Q: The target is a PepSY domain-containing protein from Hymenobacter, possibly just one domain: MSSIPSRQPASTAAAASTEAQARAAVVRFVMQQPNAALYQLDSARVLEVDDHWQILVPRTDWAGRMPNKAAFDVDKQTGAVSPLAVK
The starting binder is a nanobody: QVQLVESGGGLVQAGGSLRLSCTASGRTDDDLVIAWFRQAPGKERDRVSAIIWIIGRTWYHDSVKGRFTISRDNAKNTVYLQMNSLKPEDTAVYYCAAKEWGGSSSDSAFDYWGQGTQVTVSS
Where does it sit?

A: Against the target's strand residues R45 to V49, Q54, L56 and K69, and loops around P67 and V86, using all three binding loops (CDRs). Numbering is sequential along each chain, not an antibody scheme. All structures and effects on binding here are computed, not measured.

Q: If we change the binder's I to S at position 55 and R to S at 57, do we lose predicted affinity?

A: Yes, it falls, and the start remains the running best. In CDR2, I55 packed against target Q54 and L84, and R57 paired with target D73. Serines probably cannot replace that, though the mutant has no reliable pose.

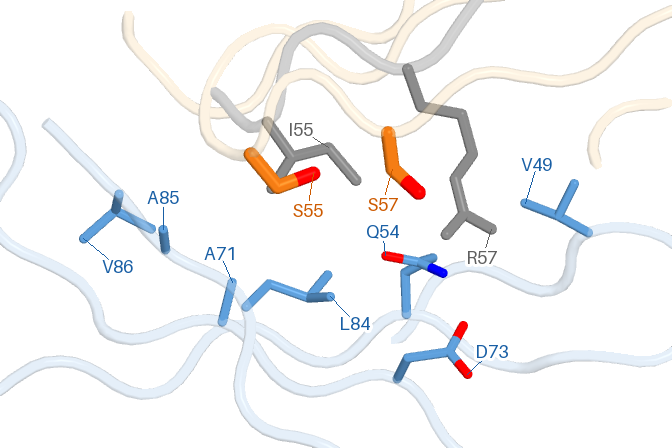
I to S at 55 and R to S at 57 near target Q54, D73 and L84, with old side chains gray, new ones orange and target residues blue. The close-ups each come from a single predicted structure, whose polar contacts are dashed; the description keeps to bonds found in a majority of the models.

Q: Would D to E at position 31 leave binding unaffected?

A: Essentially, the predictions say, so D stays. This CDR1 acid trades a salt bridge with target R45 for one with K69, plus packing on L56, apparently an even exchange.

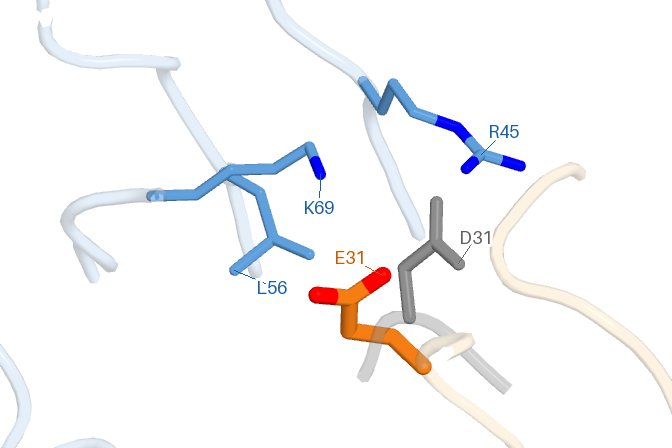
D to E at 31, with target R45, L56 and K69.

Q: Are I to E at position 52 and W to I at 101 harmful or helpful?

A: Harmful in the model, so neither stays. I52 touched target L47, while W101 in CDR3 covered target R45 to L47, Q54 and L56. The pose becomes uncertain, but a charge and a lost ring plausibly suit this greasy patch poorly.

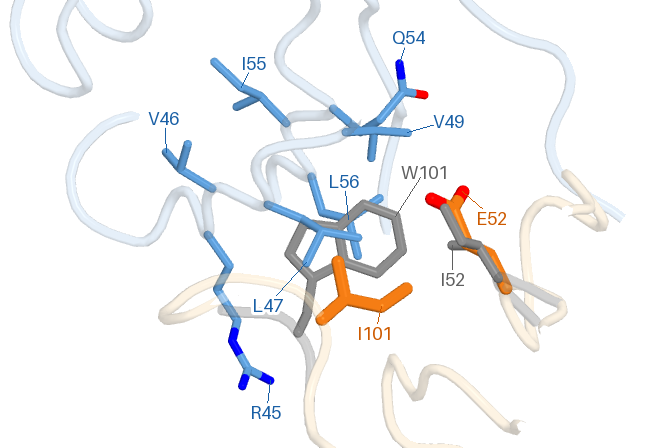
I to E at 52 and W to I at 101 on the earlier pose, with target L47, Q54 and L56.

Q: Rate R to I at position 57, G to D at 103 and S to T at 104: helps, hurts or neutral?

A: The set is predicted to hurt and is dropped. No dependable pose emerges. R57's bridge to target D73 is removed, and an acid might be repelled where G103 bonded to target E48's backbone.

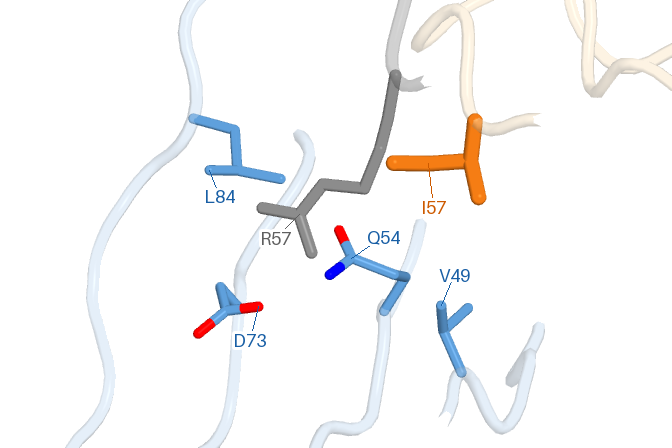
R to I at 57, with target Q54 and D73.

Q: Should I expect I to V at position 34, W to F at 101 and G to S at 103 to boost binding?

A: Yes, a boost is predicted, making this the running best. F101 covers the same patch as tryptophan, without its side-chain hydrogen bonding. S103 loses the backbone bond to target E48, and position 34 stays off the target. The contacts don't explain the gain.

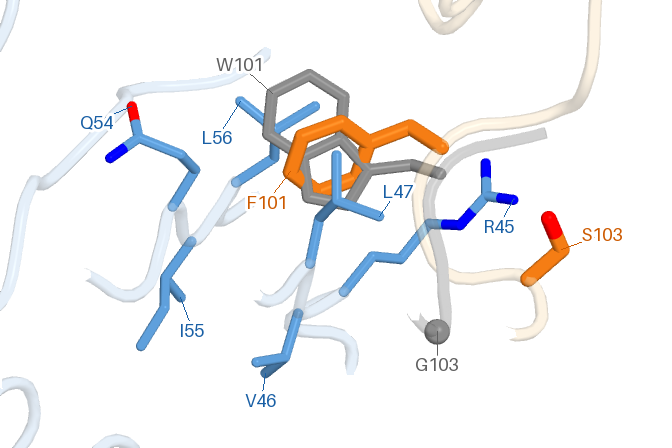
W to F at 101 and G to S at 103, with target R45, L47 and L56.

Q: If we make S to Y at position 106, do we lose affinity?

A: No, we gain it in the model, and Y106 is kept. Serine had no stable contact, and tyrosine only grazes target E48. The benefit may be indirect, since binder G102 now bonds to target V46, backbone to backbone.

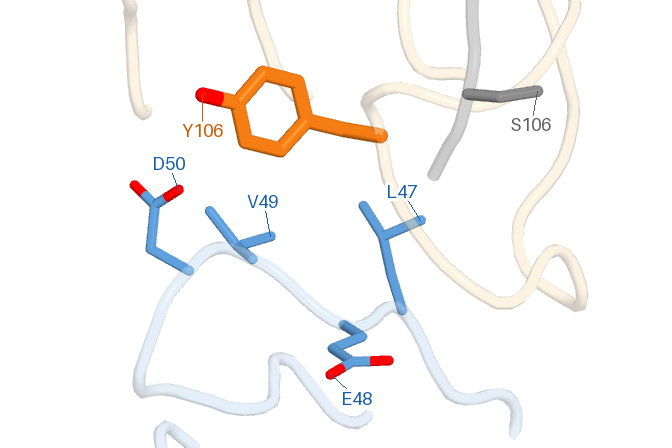
S to Y at 106, overlaid on the new pose, with target L47 to D50.

Q: Would I to T at position 55, K to Q at 99 and Y to S at 106 leave binding unaffected?

A: No, predicted binding drops sharply, so none stays. I55 rested on target L84, while the other two only brushed the target. The pose is unreliable, but undoing the helpful tyrosine probably contributes.

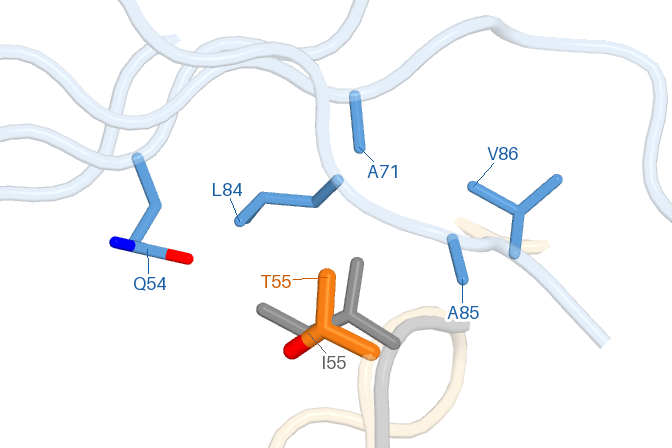
I to T at 55, with target Q54 and L84.

Q: Are R to M at position 27, D to Q at 29 and F to L at 101 harmful or helpful?

A: Very harmful, by prediction, and discarded. R27 merely skimmed target M66, but D29 paired with target K69 and F101 covered the central patch. Losing the acid or ring could be responsible, though no trustworthy pose shows it.

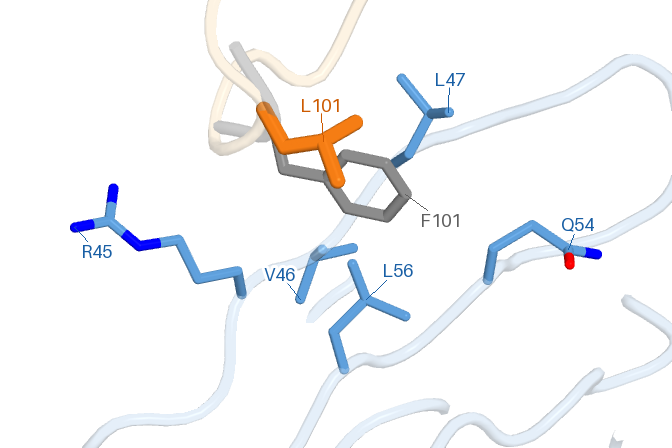
F to L at 101, with target R45, L47 and L56.

Q: How do E to H at position 100 and S to T at 104 rate?

A: They help greatly in the model, giving a new running best. Neither CDR3 position held a steady contact beforehand, and T104 now just grazes target E48. Binder D30 gains packing and a hydrogen bond with target K69, but the size of the gain is unexplained.

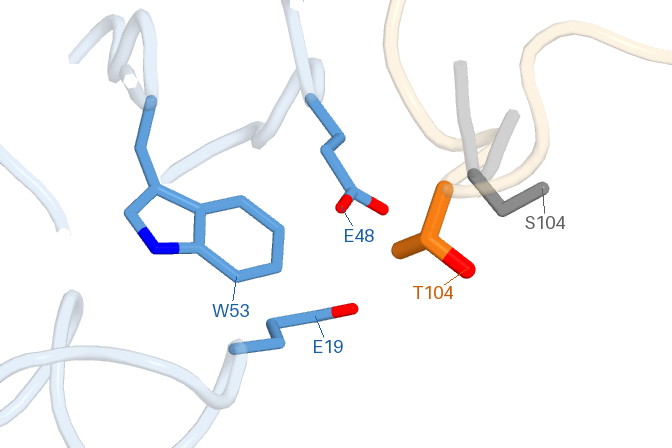
S to T at 104, with target E19, E48 and W53.

Q: Should I expect a boost from L to Y at position 32, I to T at 55 and K to R at 99?

A: No, expect a steep decline, so all are dropped. Only I55 had a steady contact, with target L84, and the mutant cannot be placed with confidence.

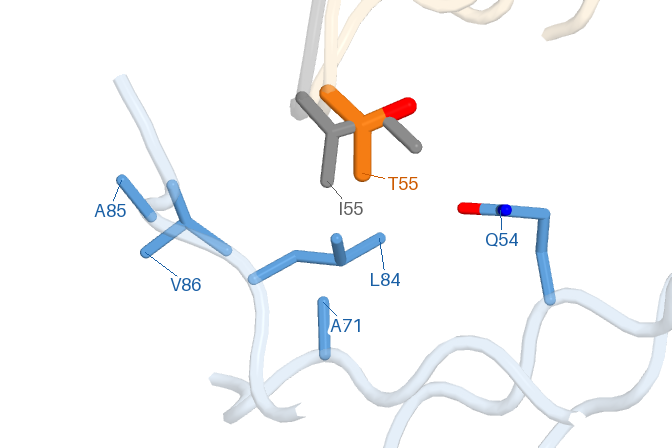
I to T at 55, with target L84 and V86.

Q: If we make I to T at position 55 alone, do we lose affinity?

A: Yes, predicted affinity falls steeply, and I55 stays. Threonine still touches target L84, while binder D31 stops packing on target R45. A smaller, more polar side chain may cover leucine less well in this setting.

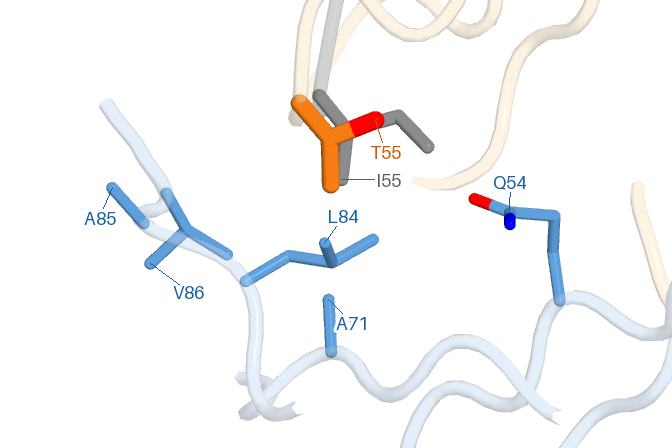
I to T at 55, with target Q54, A71 and L84.

Q: Would I to T at position 55 with D to L at 107 leave binding unaffected?

A: No, predicted binding rises, and both join the running best. T55 keeps target L84 and adds packing and a hydrogen bond with Q54. Binder R57 and Y106 now engage target D50. Since threonine alone hurt, L107 makes the difference, despite having no steady contact. Removing an acid may let CDR3 settle nearer the target's acidic E48 and D50.

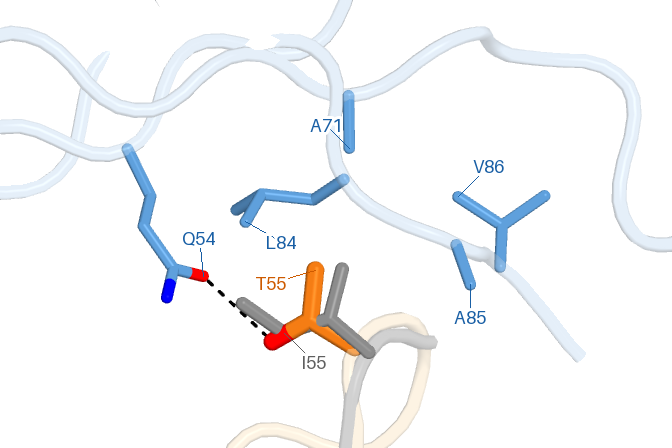
I to T at 55, with target Q54 and L84.

Q: Are H to D at position 100 and Y to S at 106 harmful or helpful?

A: Very harmful in the prediction, so neither stays. Y106 had come to lie across target L47, V49 and D50, bonding to D50 and E48's backbone. Serine retains almost none of that. D100 gains a salt bridge to target R45, but binder D29 loses its own.

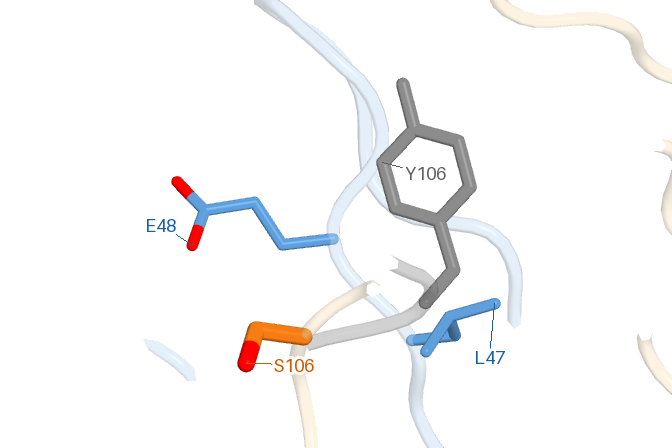
Y to S at 106, overlaid on the new pose, with target L47 and E48.

Q: Rate D to N at position 31, G to N at 102 and Y to R at 106.

A: They hurt badly in the model and are discarded. N31 loses the salt bridge to target R45, while N102 keeps the backbone bond to target V46. R106 pairs with target E48, probably a poor substitute for the ring's broad packing.

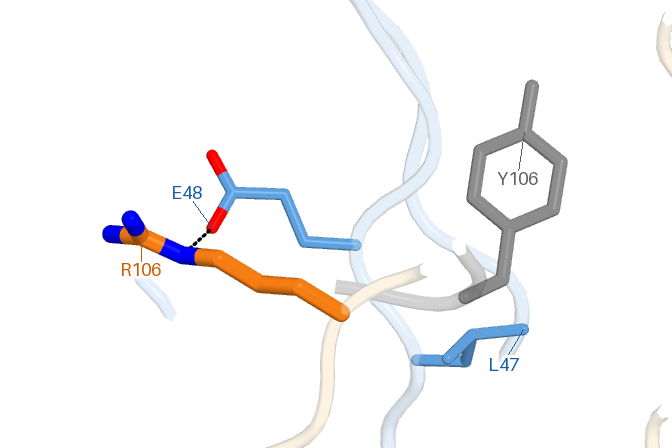
Y to R at 106, overlaid on the new pose, with target L47 and E48.

Q: Should D to N at position 29, D to G at 30 and I to V at 54 boost binding?

A: No, a decline is predicted, so the running best stands. The acids' salt bridges to target R45 and K69 vanish, along with D30's grip on the M66 to N68 loop. The shorter V54 keeps target L56, V86 and K87 but misses P67. Any of these losses could matter.

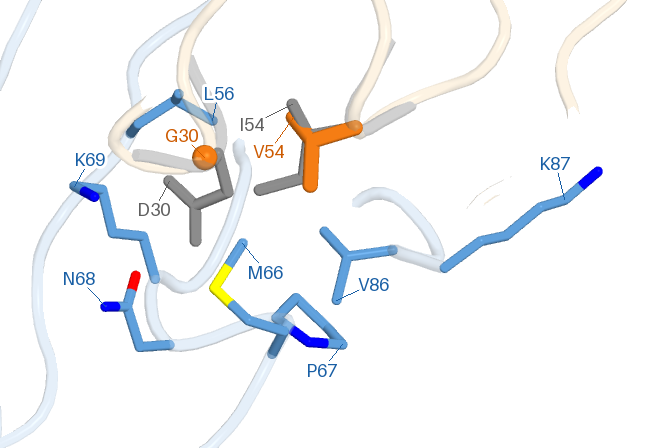
D to G at 30 and I to V at 54, with target M66, P67 and K69.

Q: If we make V to E at position 33, S to N at 103 and T to H at 104, do we lose affinity?

A: Yes, heavily by prediction, and none is kept. V33 touched target L47, S103 bonded to target E19 and V46, and T104 to target E48's backbone. The new pose is uncertain, but charge beside L47 or crowding along the strand could be responsible.

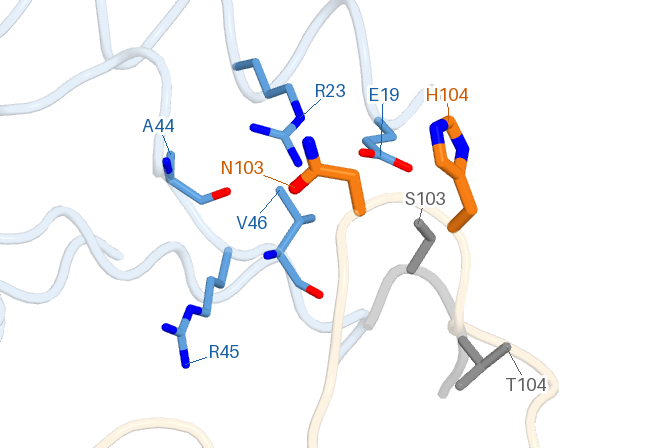
S to N at 103 and T to H at 104 on the earlier pose, with target E19 and V46.

Q: Would D to I at position 31 and F to M at 101 leave binding unaffected?

A: No, modelled binding drops, so both are rejected. I31 gives up target R45, and M101 only brushes it, abandoning the rest of the patch. A flexible chain seems a poor stand-in for a flat ring.

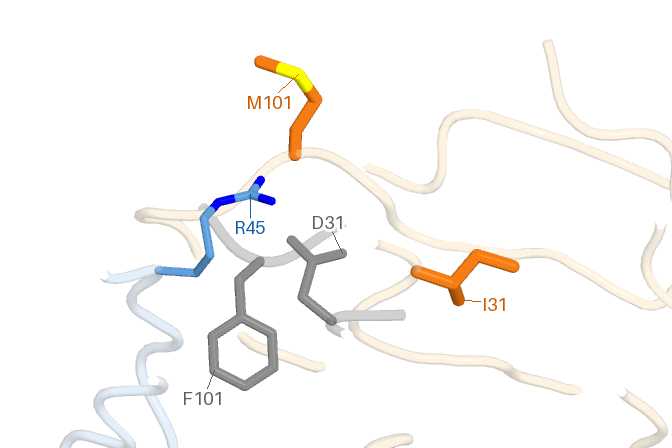
D to I at 31 and F to M at 101, overlaid on the new pose, with target R45.

Q: Are I to M at position 52, S to N at 103 and Y to G at 106 harmful or helpful?

A: Strongly harmful in the model, and dropped. M52 adds target V49 to its L47 contact, but N103 loses the bonds to target E19 and V46. Glycine forfeits the tyrosine's packing, and binder R57 lets go of target D50.

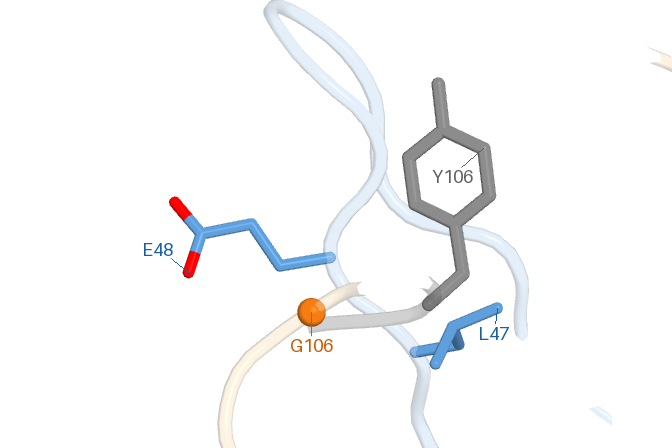
Y to G at 106, overlaid on the new pose, with target L47 and E48.

Q: How do T to R at position 104 and S to K at 105 rate?

A: They are predicted to hurt badly, so neither stays. R104 keeps the backbone bond to target E48 and K105 packs against it, yet neither forms a salt bridge. Binder D30 and T55 each lose some contact, which hardly explains so large a drop.

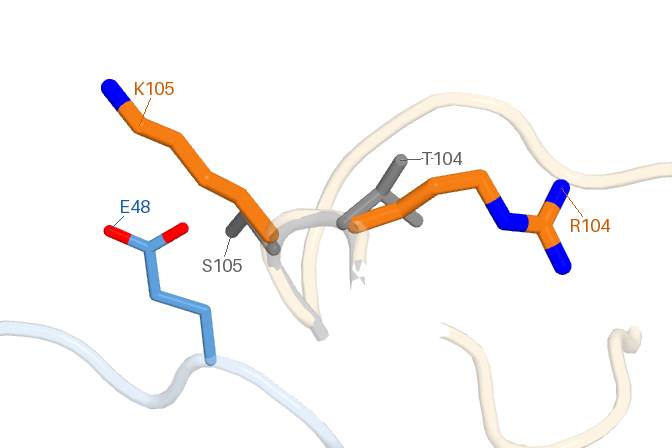
T to R at 104 and S to K at 105, with target E48.

Q: Which design is best overall?

A: The one carrying V34, T55, H100, F101, S103, T104, Y106 and L107, predicted to bind far better than the start, with a confident interface: QVQLVESGGGLVQAGGSLRLSCTASGRTDDDLVVAWFRQAPGKERDRVSAIIWITGRTWYHDSVKGRFTISRDNAKNTVYLQMNSLKPEDTAVYYCAAKHFGSTSYLSAFDYWGQGTQVTVSS

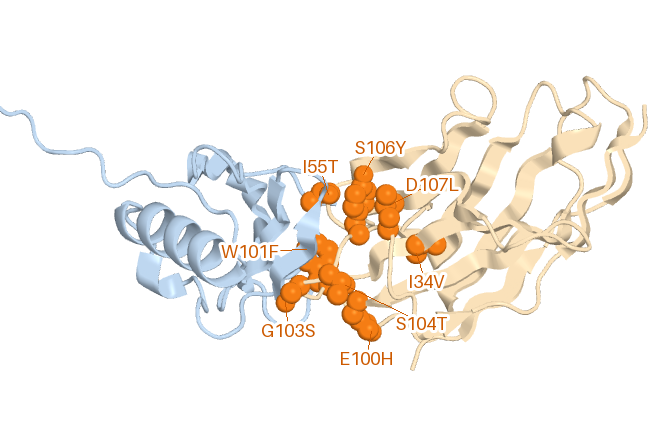
The final complex, with the target pale blue, the binder pale orange and changed side chains as orange spheres.

Q: What does this target want from a binder?

A: The predictions favor an aromatic ring at binder position 101, over target R45 to L47, Q54 and L56, and tyrosine at 106, across target L47, V49 and D50. Between them, small residues at 102 to 104 bond to the target strand's backbone. Acids at 29 to 31 meet target R45 and K69, hydrophobic residues at 33, 52 and 54 cover target L47, L56 and V86, and R57 pairs with target D50. T55 is favored only alongside L107.

They disfavor removing either ring, neutralizing the CDR1 acids, putting acids beside target L47 or placing long basic side chains at 104 and 105, although that evidence comes from combined changes.